# Tuning a nanobody against ribosomal protein L11 methyltransferase

The target was ribosomal protein L11 methyltransferase from a termite gut metagenome, possibly a single domain of it.

Target sequence: MNYLEFTFHTIPSTEIIHDVLSAVLGEVGFDSFMEHECGIKGYIPKEAFNKEAMEEALRDFPLDDVRISYIWQEAEDKDWNEEWEKNRQ

Starting nanobody, numbered sequentially rather than by an antibody scheme: EVQLQASGGGLVQAGGSLRLSCAASGSSGRIVIIAWYRQSPGKERELVAKSELGIVTYADSVKGRFTISNDAAKNTVDLQMNSLKPEDTAVYYCNALFLKRKVHRPGLAWVWGQGTQVTVSS

Folding the sequences together gives this model.
Amino acid sequence: MNYLEFTFHTIPSTEIIHDVLSAVLGEVGFDSFMEHECGIKGYIPKEAFNKEAMEEALRDFPLDDVRISYIWQEAEDKDWNEEWEKNRQ
Amino acid sequence: EVQLQASGGGLVQAGGSLRLSCAASGSSGRIVIIAWYRQSPGKERELVAKSELGIVTYADSVKGRFTISNDAAKNTVDLQMNSLKPEDTAVYYCNALFLKRKVHRPGLAWVWGQGTQVTVSS
């Protein structure tokens, strides 16, 4: 399955803000998330991605005074074994 | 399912005080926003007070008279209303945004409470 990987940055950066952001993005088709320095990474299938819907959801972010920025790239399928092996180390 | 219930309304004379409570039941989530609204007959529902992650704002018409507070023992968010005026007469509602942690991703839900009548006589 072909995915896009988004790296979101938030100001301020807190666990609660990251959790709210993850929930908001889940409503527009993101299906997995990882904690990242000062933000989160989010993953969405290319065929489910709608930039306008995502941007609207970010504009309607329910918390005041939170700035959200992002960059993105195409992602290959995740290597579960490689991530599992890394966490064992 | 998360449910909210507003309570504590009643009849009070001008200058008096009331304390409203908003209680959550069935909740496994965390409240990230809680707000009190009121609606008088023939008027639109208006925001009275909001707490967002502990940051509180008030409508100008109630500043200095109303205070949001938490009661951790009862798991309620209260609205203390002092120096009440006849124009504060309304049905008061509470509304909350819950953050639910799930195994794979968090979820958000807006929930409204049933209203409670506040009547302030002159």
């Amino acid at each position: 399955m072909n995915y896009l990987e988004f790296t979101f940055h938030t100001i301020p950066s807190t666990e609660i803000i990251h959790d709210v952001l993850s929930a908001v993005l889940g409503e527009v088709g993101f299906d997995s998330f990882m904690e990242h320095e000062c933000g989160i990474k989010g993953y969405i299938p290319k065929e489910a991605f709608n930039k306008e819907a995502m941007e609207e959801a970010l504009r309607d972010f329910p918390l005041d005074d939170v700035r959200i920025s992002y960059i993105w790239q195409e992602a290959e399928d995740k290597d579960w074994n490689e991530e599992w092996e890394k966490n064992r180390q | 399912e998360v449910q909210l219930q507003a309570s504590g309304g009643g009849l009070v004379q001008a200058g008096g005080s009331l304390r409203l409570s908003c209680a959550a039941s069935g909740s496994s989530g965390r409240i990230v926003i809680i707000a009190w609204y009121r609606q008088s007959p023939g008027k639109e529902r208006e925001l009275v007070a909001k707490s967002e992650l502990g940051i509180v704002t008030y409508a100008d018409s109630v500043k200095g008279r109303f205070t949001i507070s938490n009661d951790a023992a009862k798991n309620t968010v209260d609205l203390q209303m002092n120096s009440l005026k006849p124009e504060d007469t309304a049905v008061y509602y509470c509304n909350a945004l819950f953050l639910k942690r799930k195994v794979h991703r968090p979820g958000l839900a807006w929930v409204w409470g049933q209203g409670t009548q506040v009547t302030v006589s002159s």

All structures and effects on binding described here came from computational prediction, not from laboratory measurement.

## Hydrophobic contacts and their neighbours in the CDRs

The first variant combined I33T, L53F, L99M and P106L. In the starting nanobody, I33 (CDR1) rested on target L63, and L53 (CDR2) on target I16 and L63. In CDR3, L99 lay against target D19 and V20, and P106 against target D19 and S22. Computationally, the variant bound less well than its parent, the best design so far. It could not be placed reliably on the target, and no single mutation could be blamed.

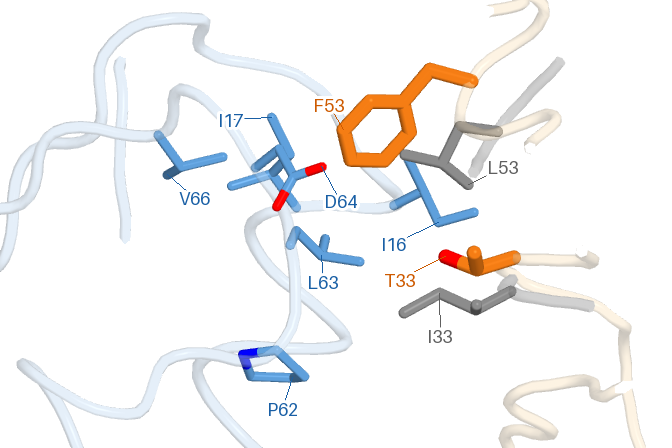
L53F and I33T near target I16, I17, P62, L63 and D64, with old side chains gray, new ones orange and target residues blue. Throughout, dashed lines are the polar contacts of just the one model drawn; only those that persist from model to model count as bonds in the text.

K100Y replaced a CDR3 lysine that had no consistent contact with the target. The predicted binding outlook was positive, and this variant became the parent. The tyrosine made no consistent contact either, so the contacts did not explain the gain.

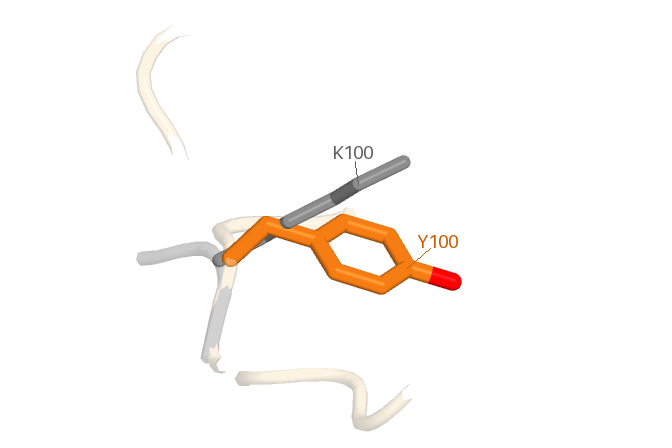
K100Y, with no target residue close enough to draw.

I33W altered the CDR1 isoleucine, which in this parent sat against target P62 and L63. Checked in silico, it looked like a downgrade. Tryptophan only grazed those two residues, suggesting that its large ring fitted this loop less well than a compact, branched side chain.

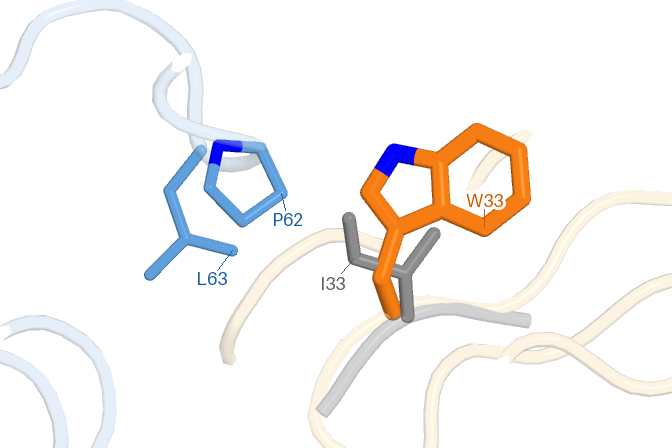
I33W beside target P62 and L63.

I33F put a smaller aromatic ring at the same contact with target P62 and L63. In the model, this variant bound less favorably than the parent. Phenylalanine kept no stable hold on the target, although binder L53 gained a contact with target I17. Both aromatic replacements were hydrophobic, so shape probably mattered here as well.

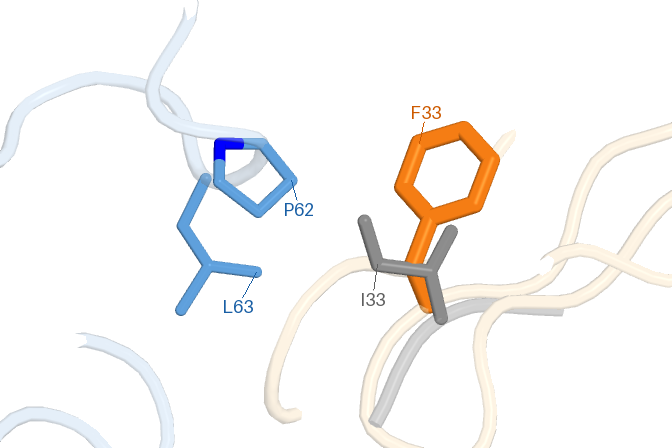
I33F beside target P62 and L63.

R101K exchanged a CDR3 arginine that had formed a salt bridge with target D19 at the start but only brushed it in the parent. The computed outlook was neutral, and arginine stayed. Lysine made no lasting contact, which suggested that this marginal interaction contributed little.

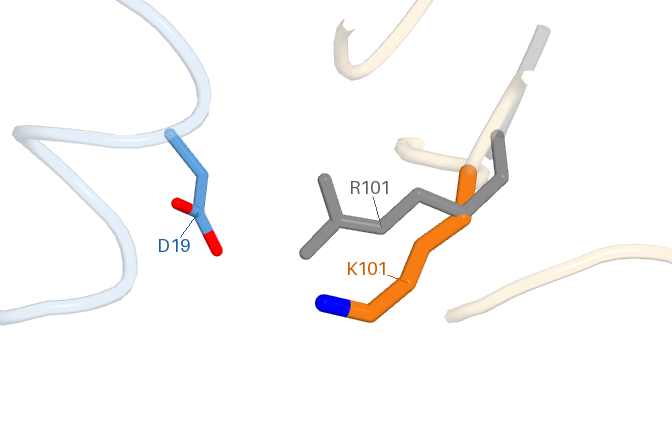
R101K near target D19.

L53A shortened the CDR2 leucine that leaned on target I16. In silico, it looked like a large downgrade. Alanine lost the contact, and a new hydrogen bond from binder R105 to the backbone of target G26 did not compensate. A methyl group was probably too short to cover this hydrophobic spot.

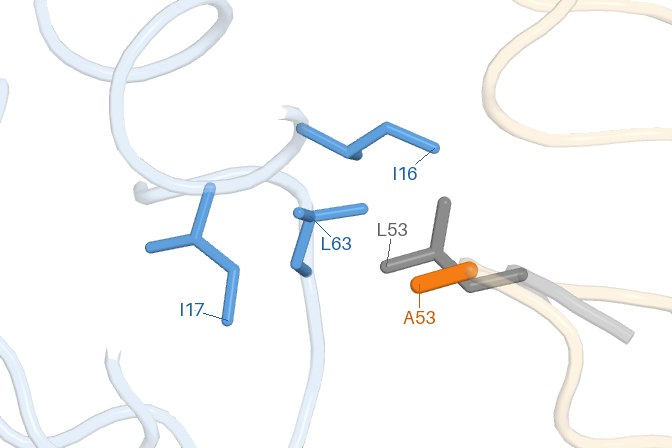
L53A near target I16, I17 and L63.

## Around the target helix and aspartate D64

P106R replaced the CDR3 proline, which in this parent lay on target S22. The variant was predicted to bind comparably to the parent and was not kept. Arginine settled against target D19 and A23 and formed a salt bridge with the aspartate. The cost of desolvating the charges and ordering a long side chain may have cancelled the benefit.

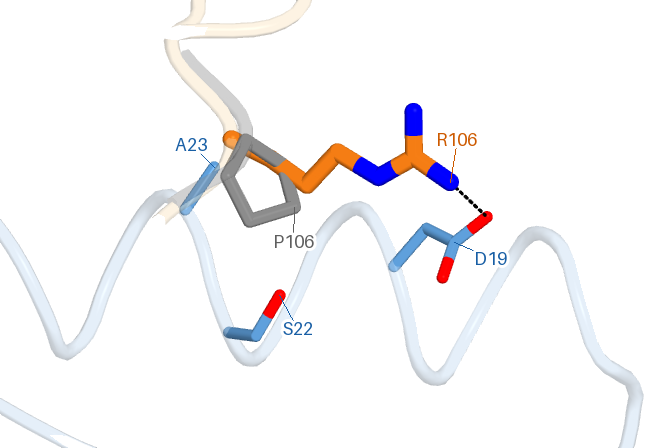
P106R beside target D19, S22 and A23.

E52Q changed a CDR2 glutamate that contacted target L63 and D64. It hydrogen-bonded to the backbone of that aspartate, but also held a negative charge close to its acidic side chain. The predicted outlook was positive, and the variant became the parent. Glutamine preserved the packing and the hydrogen bond. Because it has nearly the same shape but no charge, relief of repulsion was the likely reason.

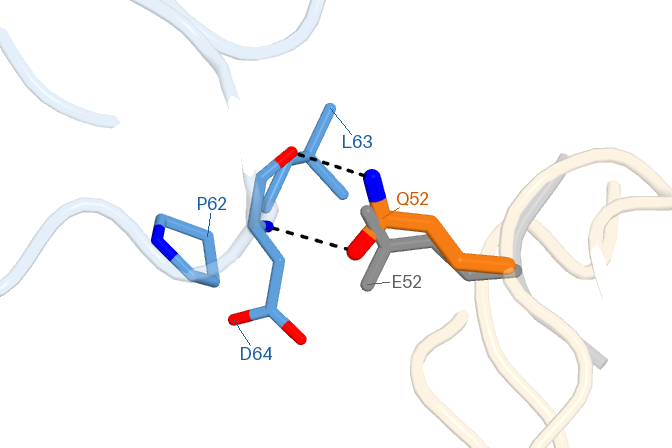
E52Q beside target P62, L63 and D64.

P106S replaced the proline, now resting on target D19 and S22. Examined computationally, it appeared to be a step down. Serine only skimmed target D19, S22 and A23, and probably offered too little surface to fit snugly against the helix.

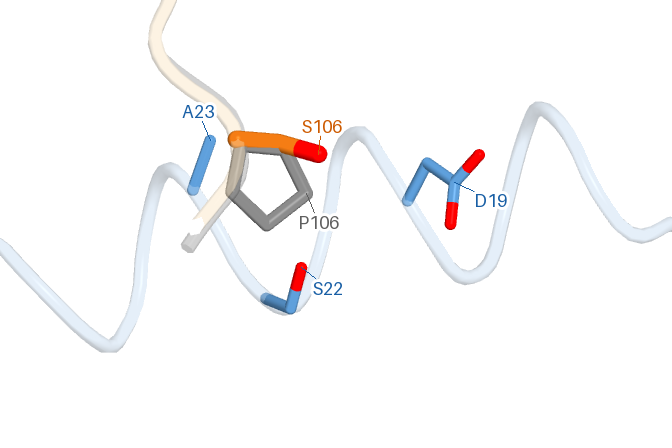
P106S beside target D19, S22 and A23.

The next variant combined S28T, V56P, P106H and G107F. Binder S28 and V56 had no regular target contact, P106 lay against target D19 and S22, and G107 brushed target A23. Computationally, it bound more favorably than the parent, and all four mutations were carried forward.

Binder T28 and P56 remained out of contact, H106 pressed on target D19 and A23, and F107 grazed target A23 and E27. Elsewhere, binder V32 reached target I16, while binder R105 gained a hydrogen bond to the backbone of target A23 and lost its contact with target F33. CDR3 may have sat better along the helix, but this variant alone could not apportion the credit.

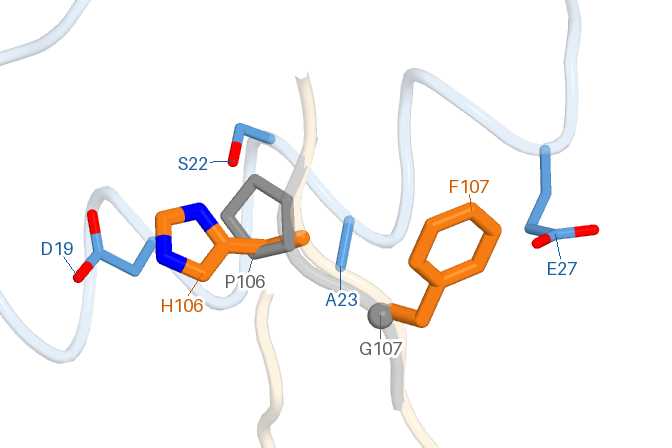
P106H and G107F near target D19, S22, A23 and E27.

R30Y, V32I, Q52R and F107W were then made together. Binder R30 and V32 had both contacted target I16, Q52 had held target L63 and D64, and F107 had lightly touched target A23 and E27. The modelled binding outlook was strongly negative.

Binder Y30 and W107 kept their predecessors' contacts, I32 shifted to target V20 and L63, and L53 gained target L63. Binder R52 formed a salt bridge with target D64, but lost the backbone hydrogen bond and the contact with target L63. Binder K50 also lost its own salt bridge to target D64. The new charge pair may simply have displaced an existing one, although no mutation was tested alone.

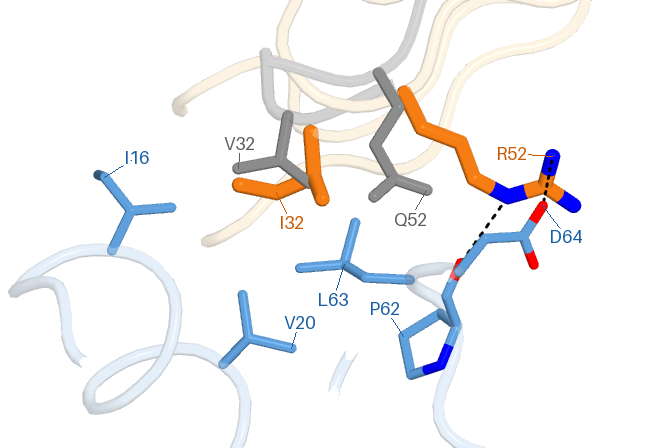
Q52R and V32I near target I16, V20, L63 and D64.

## Along CDR3

F98W enlarged an aromatic residue that had no persistent target contact. In silico, it looked like a wash, and the parent was retained. Tryptophan did not engage the target either, consistent with a position outside the binding surface.

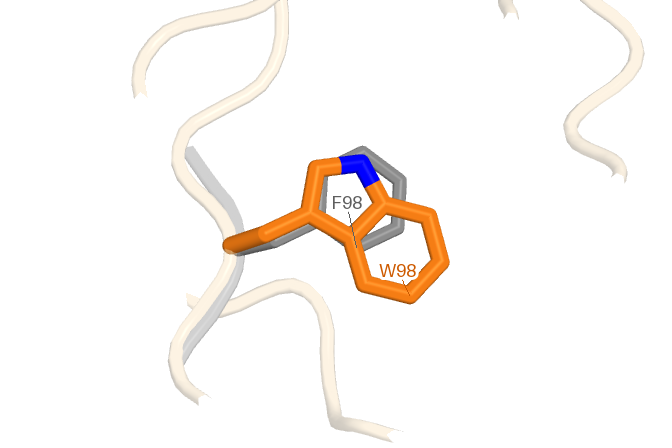
F98W, with no target residue near enough to show.

H106P restored the original proline in place of the histidine lying on target D19 and A23. The variant was computed to bind less well than the parent. Proline returned to target D19 and S22, and binder R105 lost its hydrogen bonds to the backbone of target A23 and G26. This reversal isolated one of the four mutations adopted together: histidine contributed in this background, perhaps by letting its neighbour reach the helix backbone.

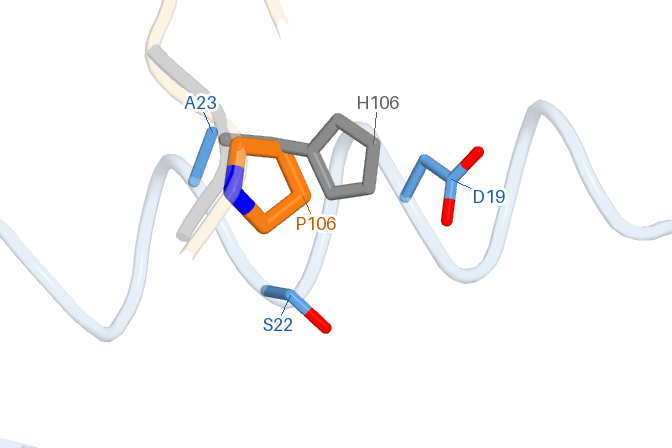
H106P beside target D19, S22 and A23.

A109Q lengthened a residue with no stable contact on the target. The predicted outlook was neutral, so alanine stayed. Glutamine found no target partner, which probably explained the lack of effect.

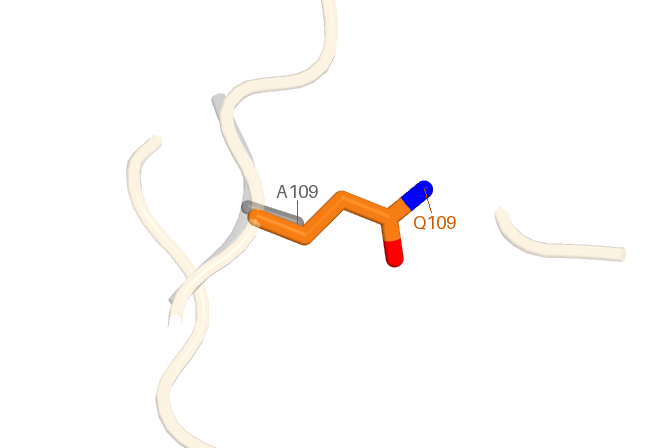
A109Q, with no target residue within drawing range.

## The contact faces of CDR2 and CDR3

L53S placed a small polar residue where leucine covered target I16. Checked computationally, it looked like a downgrade. Serine made only glancing contact with that isoleucine, although binder V32 picked up target V20. As with alanine, the likely cause was lost hydrophobic packing.

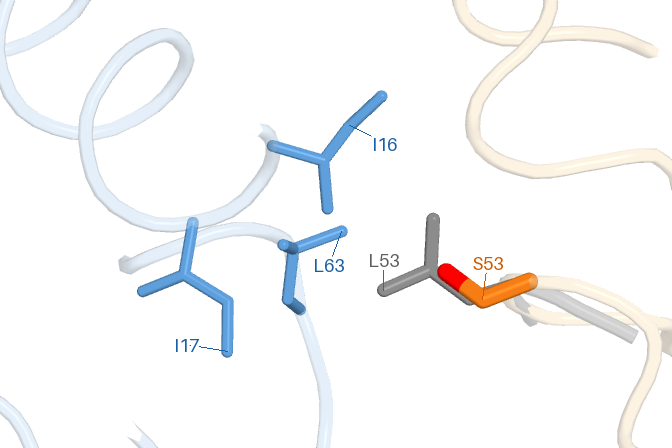
L53S near target I16, I17 and L63.

Another variant combined Q52Y, L99N, H106K and L108M. In the parent, Q52 engaged target L63 and D64, while L99 spanned target I16, D19 and V20. Binder H106 met target D19 and A23, and binder L108 met target V20 and A23. The variant was predicted to bind far less well than the parent. No dependable bound arrangement emerged, so its contacts could not be read. Disturbing the contacts with both loop and helix was a plausible cause, but the individual effects remained unknown.

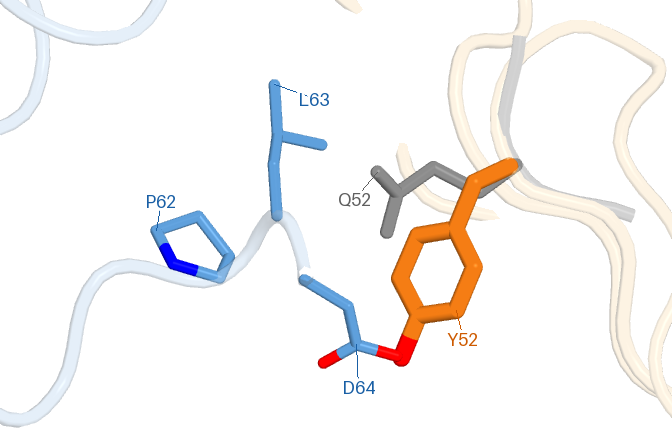
Q52Y near target P62, L63 and D64, with the variant laid onto the parent's pose.

## Flanking positions in CDR1 and CDR3

I34S changed a CDR1 isoleucine that lacked a consistent target contact. The computed outlook was neutral, and the mutation was not kept. Serine also stayed clear of the target, and neighbouring binder I33 gained a contact with target P62 without evident benefit.

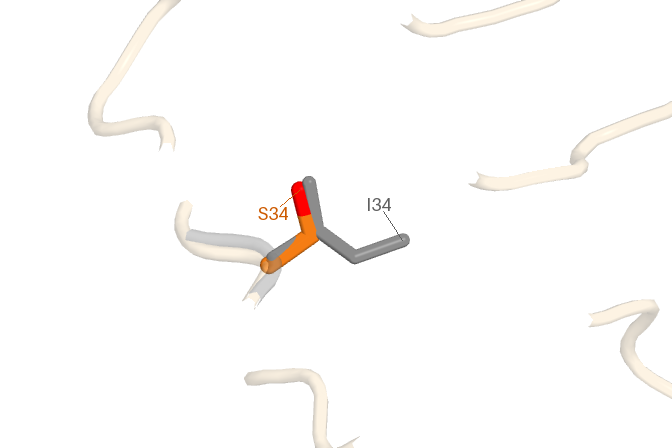
I34S, with no target residue close enough to appear.

I31L swapped another noncontacting CDR1 isoleucine for its isomer. In silico, it made little difference, and the parent stood. Leucine remained off the target, while binder V32 moved from target I16 to target V20, possibly an even trade of hydrophobic contacts.

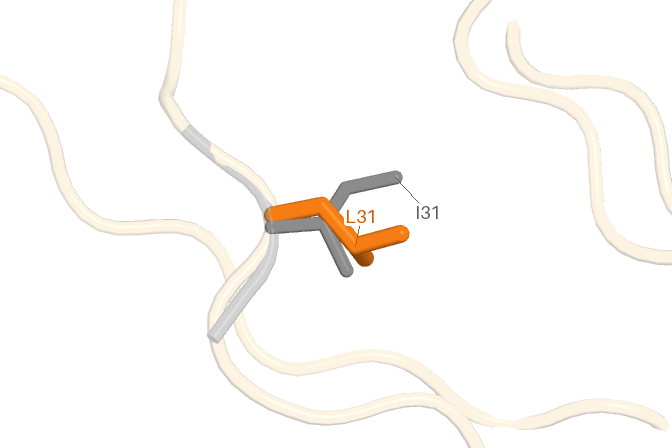
I31L, with no target residue near enough to draw.

W110D put an acidic residue in place of a CDR3 tryptophan with no sustained target contact. Computationally, the variant bound comparably to the parent and was not adopted. Aspartate made no contact either, which was probably why so drastic a chemical change was tolerated.

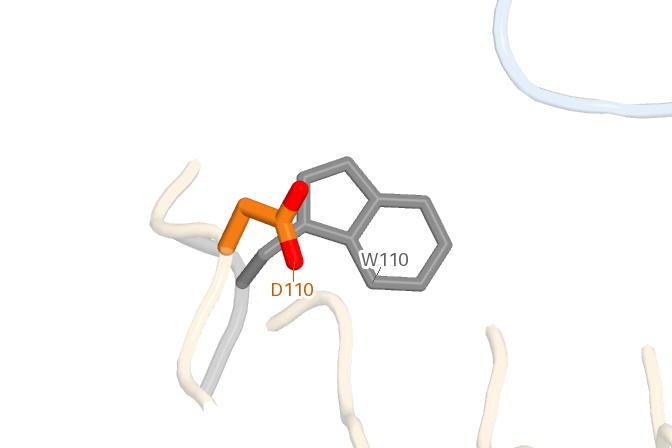
W110D, with no target residue close enough to show.

## The whole interface

The best design carried S28T, E52Q, V56P, K100Y, P106H and G107F. It was predicted to bind far better than the starting nanobody, and its interface was modelled with confidence.

Final sequence: EVQLQASGGGLVQAGGSLRLSCAASGSTGRIVIIAWYRQSPGKERELVAKSQLGIPTYADSVKGRFTISNDAAKNTVDLQMNSLKPEDTAVYYCNALFLYRKVHRHFLAWVWGQGTQVTVSS

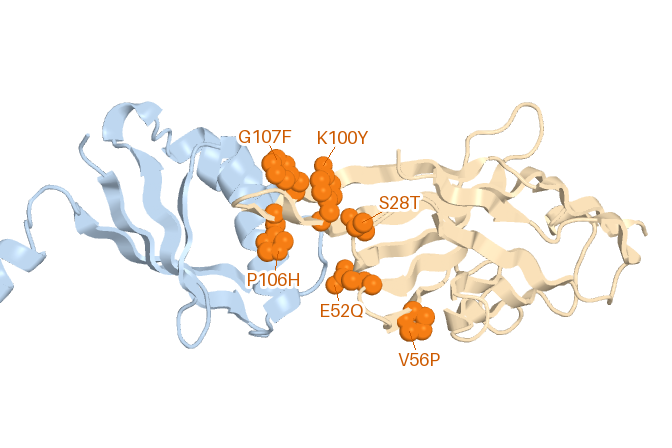
The final complex, with the target pale blue, the binder pale orange and side chains that differ from the start as orange spheres.

The predictions favored a binder that covered the target's hydrophobic residues mainly with aliphatic side chains. On the helix, binder L53, V32 and L99 gathered around target I16 together with binder R30, while binder L99 and L108 shared target V20. On the loop, binder I33 met target L63, and binder L97 met target P62. Single mutations supported leucine at position 53 and isoleucine at position 33; the case for the others rested mostly on modelled contacts.

Near target D64, the favored arrangement was a neutral glutamine at binder position 52, hydrogen-bonded to the backbone, alongside a salt bridge from binder K50. Against target D19 and A23, histidine was preferred at position 106. Beside it, binder R105 bonded to the backbone of target A23 and G26 and paired with target E27. Tyrosine at position 100 was also favored, for reasons the contacts did not reveal.

The predictions argued against aromatic rings at binder position 33, small residues at 53, a negative charge at 52 and serine at 106. They also gave no support to adding salt bridges for their own sake, since neither variant with a new arginine paired to a target aspartate improved on its parent.